Mutating a minibinder against uroporphyrin-III C-methyltransferase

The starting design is a 63-residue helical minibinder that rests its second and third helices, and the loop between them, against a uroporphyrin-III C-methyltransferase from the Terrabacteria group. Every structure and outcome here is a computer prediction, untested by experiment.

The target sequence is MTTIKLARIYTQVGDQGGYRILVDRLWPRGISKANAHLDWWCKEVAPSPDLRKWFNHTAEKYPGFVARYQAELAANPAYQELKARVQAQLSVQDVILLFGAKDERHNQAVVLKACLVRDLGLPTSTTAG

The starting binder is QLSDEEIVEIFRIELYIMLKLGGSLDELYDLMKFYADKYDDNDELFDKLYDIYLEVQEERENQ

The two are predicted to dock like this:
Amino acid sequence: MTTIKLARIYTQVGDQGGYRILVDRLWPRGISKANAHLDWWCKEVAPSPDLRKWFNHTAEKYPGFVARYQAELAANPAYQELKARVQAQLSVQDVILLFGAKDERHNQAVVLKACLVRDLGLPTSTTAG
Amino acid sequence: QLSDEEIVEIFRIELYIMLKLGGSLDELYDLMKFYADKYDDNDELFDKLYDIYLEVQEERENQ
């Protein structure tokens, strides 16, 4: 059974396979294109520049960030494109949402995974591993 | 007021000069980030800047 996984792009590459999507707007410092092994850099789905700057990786702002980012995704054609591509890839392989943030709990990839699970009707127990 | 093409040309020249002078990967990244932040509401220009940056980064790593 295929699933959506989250990983920091800086984590050791010995990857388990899957379709690798970077969901940051800014390219990660110190990562070459060759070493990223990305299938898709979907930077258009990332939080707007204004929202990213307002959030500034501040955990206390995360509930507000979640609400604002969900509102952005609801109006963003790039989210529809991401959703379609993820649905197609899950028919054949895992999907890995890659992000650069050090805080693995309070970032945009967590929000994206939750939205995709909801909107594609995916099993919620896959995160229990 | 510079056109998008003039901005791309200036960025390319600065980045390649930095490369030729032995700039670190962090220095190359910082220059790219300065341009990306400045022009973050122009998606076409943003994409071109990143394309150039990634090309130069790859060249730096092959040195």
């Amino acid at each position: 059974m295929t699933t959506i996984k989250l990983a920091r792009i800086y984590t050791q590459v010995g990857d388990q396979g899957g379709y690798r999507i970077l969901v940051d707007r800014l390219w990660p410092r110190g990562i070459s294109k060759a070493n990223a092994h990305l299938d898709w850099w979907c930077k258009e789905v990332a939080p707007s520049p204004d929202l990213r700057k307002w959030f500034n990786h501040t955990a206390e702002k995360y509930p507000g960030f979640v609400a604002r980012y969900q509102a952005e995704l609801a109006a963003n054609p790039a989210y529809q494109e991401l959703k379609a591509r993820v649905q197609a890839q899950l028919s054949v392989q895992d999907v890995i949402l890659l992000f650069g943030a050090k805080d693995e709990r309070h970032n945009q990839a967590v929000v994206l995974k939750a939205c995709l699970v909801r909107d594609l009707g995916l099993p919620t127990s896959t995160t229990a591993g | 007021q510079l056109s998008d093409e003039e901005i791309v040309e200036i960025f390319r020249i600065e980045l390649y000069i930095m490369l030729k002078l032995g700039g670190s990967l962090d220095e190359l990244y910082d220059l790219m980030k300065f341009y990306a932040d400045k022009y973050d509401d122009n998606d076409e220009l943003f994409d071109k800047l990143y394309d150039i940056y990634l090309e130069v980064q790859e060249e730096r790593e092959n040195q």

The site centers on a target loop running from R25 to S32. The binder's Y29, Y50 and L54 gather around the target's W27, while binder aspartates pair with the target's R25, R29, K43 and K53. Each design is compared with the reference, the best design so far.

The first mutation is D40L. In the binder's loop, D40 forms a salt bridge with the target's K53, lies against P49 and hydrogen bonds to R25 through its backbone. Predicted binding is greatly diminished. No reliable pose emerges, perhaps because leucine cannot pair with the lysine.

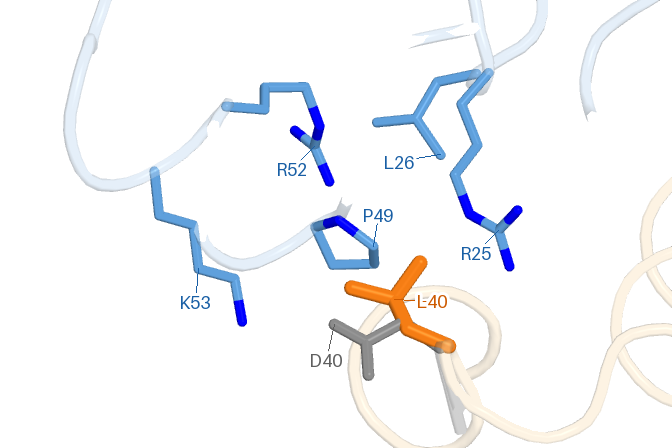
D40L near the target's R25, P49 and K53, with the old side chain gray, the new one orange and target residues blue. The close-ups each come from a single predicted structure, whose polar contacts are dashed; a bond that most other predictions lack is treated as absent in the text.

D40F puts an aromatic ring in place of the same aspartate beside the target's K53. The binder is predicted to bind far less avidly. Its placement is again uncertain, which suggests that a larger nonpolar surface cannot stand in for the charge.

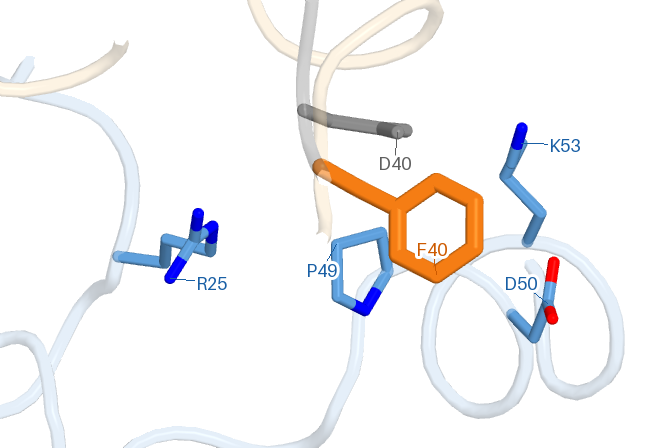
D40F beside the target's R25, P49, D50 and K53.

K33R changes a lysine on the binder's second helix that only grazes the target's L26. This is a stronger predicted hit, and it becomes the reference. The arginine also just grazes L26, so the contacts do not explain the gain.

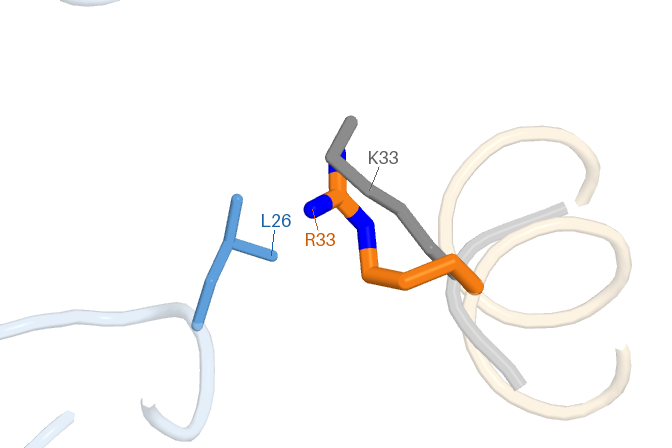
The binder's K33R next to the target's L26.

D26E lengthens a second-helix aspartate that forms a salt bridge with the target's R29. Affinity is expected to fall sharply. The glutamate hardly reaches R29 despite keeping the charge, so the pairing probably depends on where the carboxylate is held.

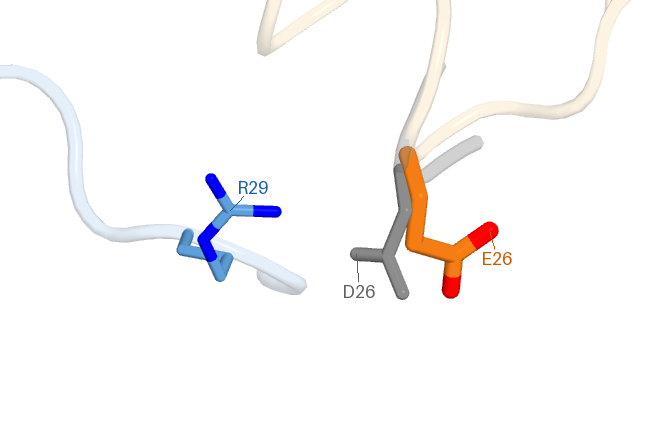
D26E and the target's R29.

D26S swaps that same partner of the target's R29 for a small, neutral side chain. The modelled grip is much worse. There is no dependable pose, and together with the glutamate result this suggests that both charge and length matter.

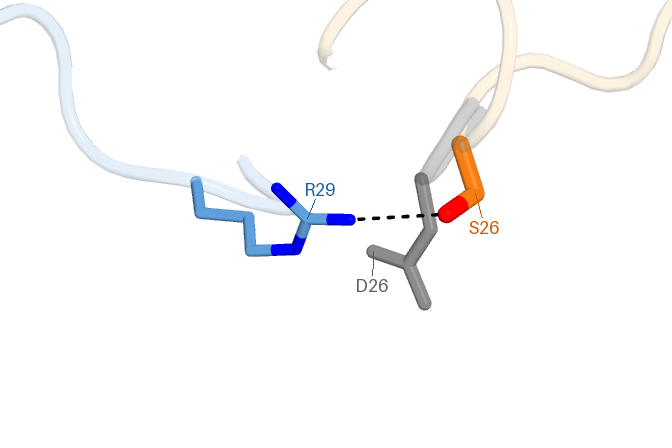
D26S and the target's R29.

L54I alters a third-helix leucine that, in the reference, sits against the target's W27 and W41. Predicted binding drops steeply. Isoleucine touches the target's W27 and K33 but leaves W41. The binder's Y50 and D40 lose their hydrogen bonds to the target, and its salt bridges rearrange. Branching close to the backbone may be a poor fit here.

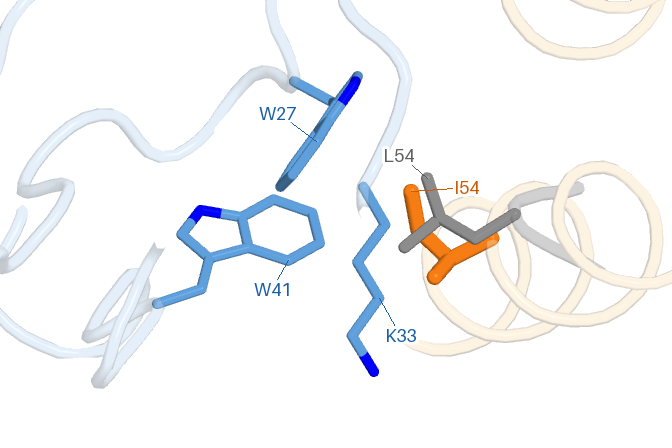
L54I among the target's W27, K33 and W41.

D40A trims the loop aspartate that meets the target's R25, P49 and K53. The binder is expected to bind much less avidly. Alanine keeps only a faint contact with R25. Since small and large replacements fare alike, the missing carboxylate is a likelier cause than crowding.

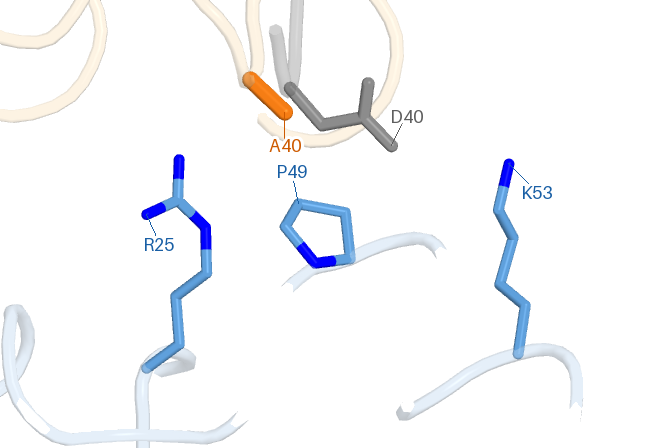
D40A with the target's R25, P49 and K53.

L54F brings an aromatic ring to the leucine's place against the target's W27 and W41. The hit is predicted to be stronger, and L54F joins K33R in the reference. Phenylalanine keeps both tryptophans and adds the target's K33, probably filling the space more fully. The binder's Y29 gains a hydrogen bond to the backbone of the target's R29, though Y50 slips away from L26.

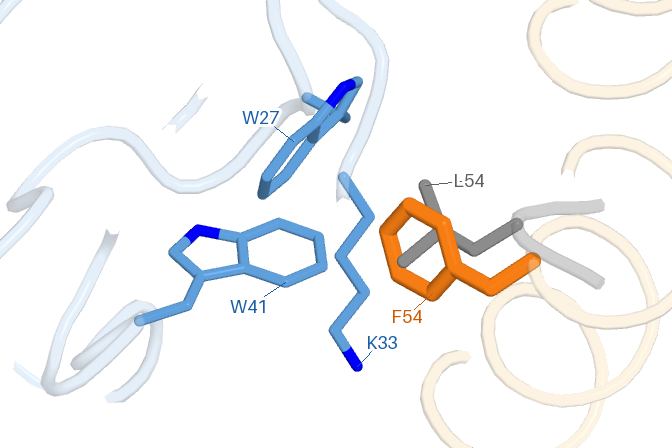
L54F among the target's W27, K33 and W41.

Y50H replaces a third-helix tyrosine that lies against the target's W27 and W41 and hydrogen bonds to the W27 backbone. Computed affinity falls. Histidine preserves these contacts and adds the target's L26, but the binder's F46 loses touch with the target's K43, and its E61 loses a hydrogen bond to S32. The smaller ring may seat the helix a little differently.

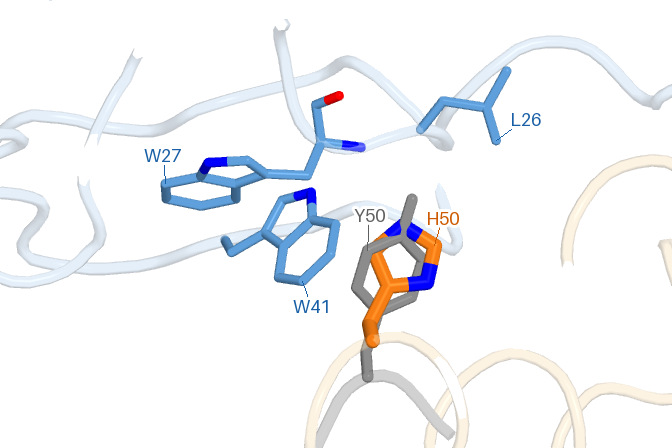
Y50H with the target's L26, W27 and W41.

F54A removes the ring that contacts the target's W27, K33 and W41. The predicted grip is far worse. Alanine makes no lasting contact, the binder shifts, and its Y29, Y50 and Q57 each lose a hydrogen bond to the target backbone. The ring seems to brace the surrounding interface.

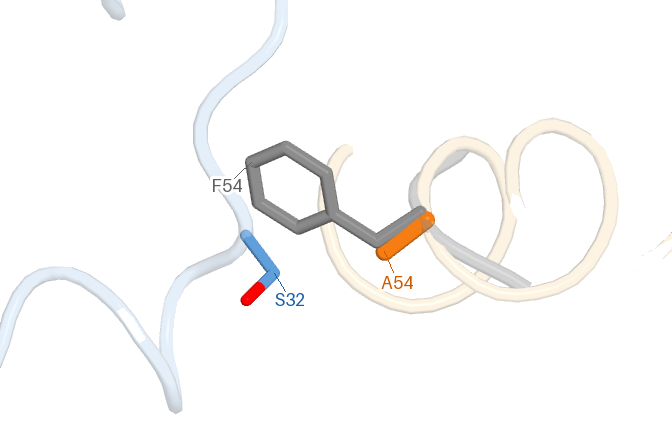
F54A near the target's S32, with the earlier binder overlaid on the mutant's pose.

Y29V changes a second-helix tyrosine that covers the target's W27, P28 and R29 and hydrogen bonds to the backbone of W27 and R29. Modelled binding is strongly diminished. Valine touches only R29. The binder's R33 takes up a hydrogen bond to W27 but also comes near the positive R29, apparently a poor substitute for tyrosine's ring and hydroxyl.

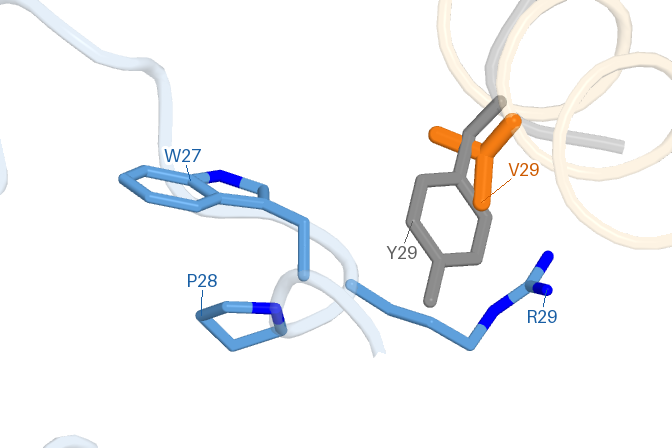
Y29V along the target's W27, P28 and R29.

F46A cuts back a third-helix phenylalanine that rests against the target's R25, L26 and K43. The binder is predicted to bind more avidly, and this mutation is carried into the reference. Alanine merely brushes K43, the binder's D40 loses its backbone hydrogen bond, and its R33 approaches the target's like-charged R52. None of that explains a gain, though the ring may have been an awkward fit among charged side chains.

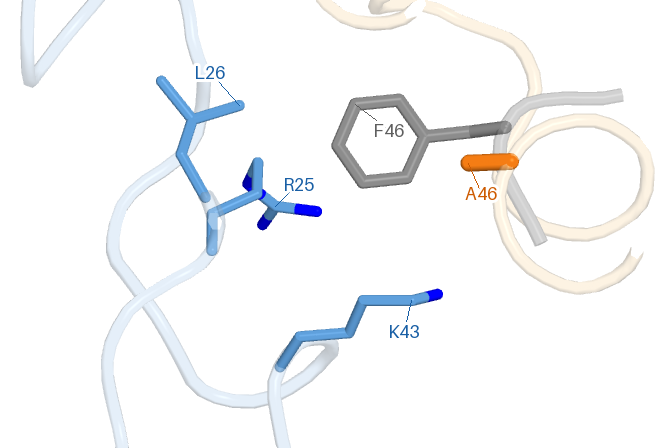
F46A beside the target's R25, L26 and K43.

Q57L replaces a third-helix glutamine that touches the target's S32 and hydrogen bonds to the backbone of I31 and K33. The predicted hit is much weaker. Leucine finds no stable contact, and the binder's Y29 and E61 lose hydrogen bonds to the target's R29 and S32. This stretch of backbone probably needs a polar partner.

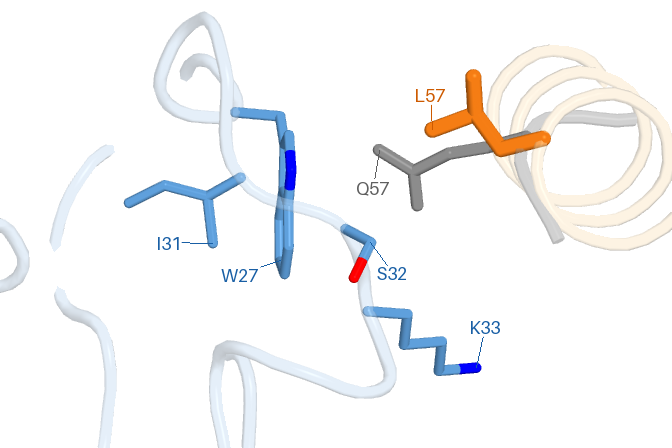
Q57L with the target's W27, I31, S32 and K33.

F54W enlarges the ring that sits among the target's W27, K33 and W41. Affinity is expected to fall a long way. Tryptophan touches the same residues, but the binder's Y29, Q57 and E61 each lose a hydrogen bond. The extra bulk may nudge these neighbors out of position.

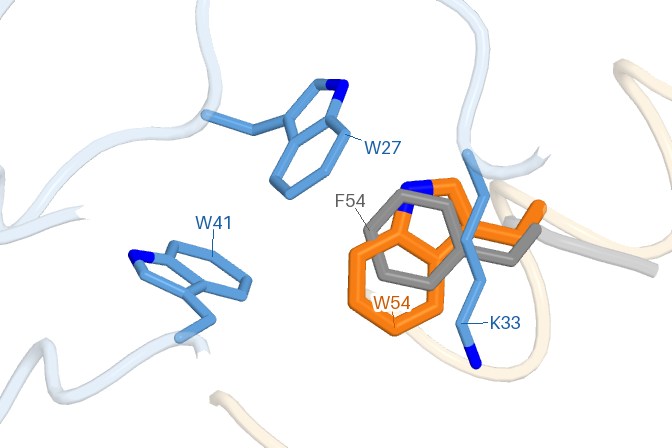
F54W among the target's W27, K33 and W41.

F54Y adds a hydroxyl to the phenylalanine beside the target's W27, K33 and W41. The computed grip is much worse. With no trustworthy pose to inspect, one can only guess that the site lacks room or a partner for the hydroxyl.

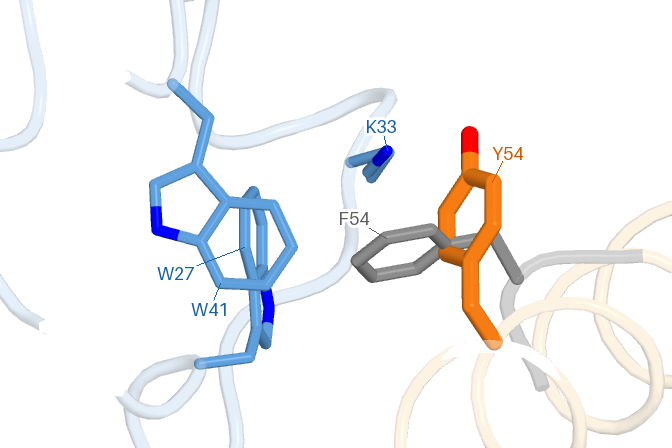
F54Y among the target's W27, K33 and W41.

D47E extends a third-helix aspartate that pairs with the target's K43 and sits near the like-charged E44. Predicted binding is essentially preserved, and the reference stays as it is. Glutamate loses the salt bridge and remains near E44, so that bridge probably contributes little.

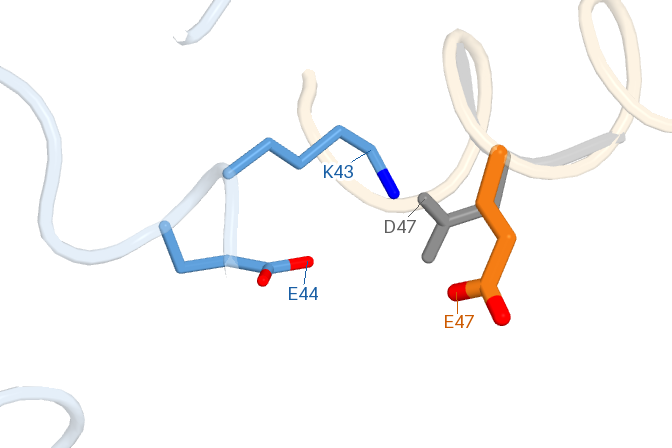
D47E near the target's K43 and E44.

Q57F puts a ring in place of the glutamine that bonds to the backbone of the target's I31 and K33. The binder is predicted to bind less avidly. Phenylalanine lies against the target's G30, I31 and S32, and the binder's D37 gains a salt bridge to the target's R52. But the glutamine's hydrogen bonds are gone, along with the Y29 and E61 bonds that leucine also cost. The new contacts seem to compensate only partly.

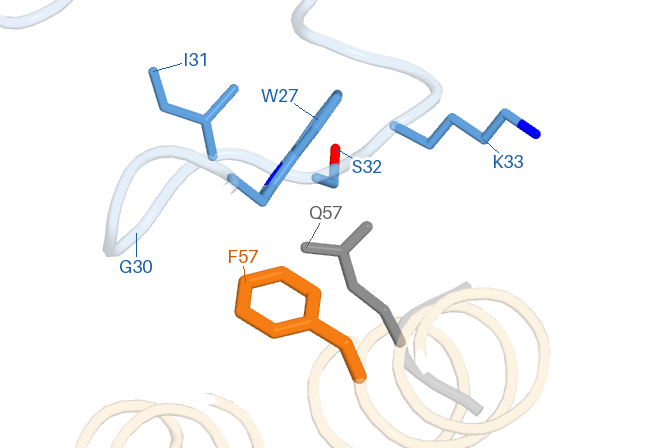
Q57F along the target's G30, I31, S32 and K33.

The best design overall carries K33R, F46A and L54F. It has a confidently modelled interface and is predicted to bind far better than the starting design.

Its sequence is QLSDEEIVEIFRIELYIMLKLGGSLDELYDLMRFYADKYDDNDELADKLYDIYFEVQEERENQ

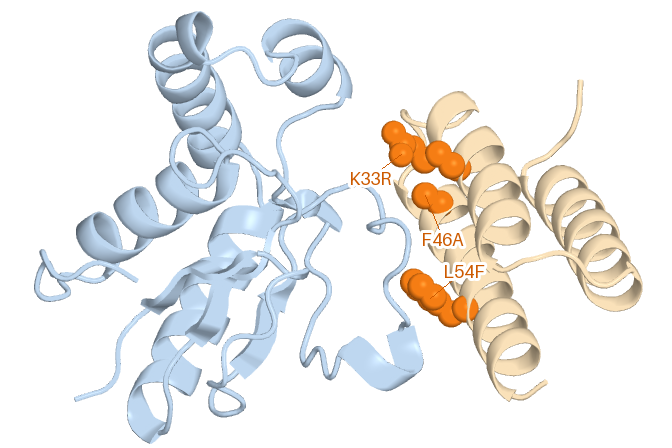
The whole final complex, with the target pale blue, the binder pale orange and the side chains that differ from the start as orange spheres.

For this target, the predictions favor aromatic side chains around its W27: tyrosine at binder positions 29 and 50, which also bond to the loop's backbone, and phenylalanine at 54. That last position is particular. Leucine is workable, while alanine, isoleucine, tyrosine and tryptophan are best avoided.

Around that core, the predictions favor aspartate at binder position 26 for the target's R29, aspartate at 40 for its K53, and glutamine at 57 for the backbone near its I31. Avoid nonpolar replacements at 40 and 57, and a longer or neutral side chain at 26. Position 47 accepts either acid, while arginine is preferred to lysine at 33 and alanine to phenylalanine at 46, for reasons the contacts leave unclear.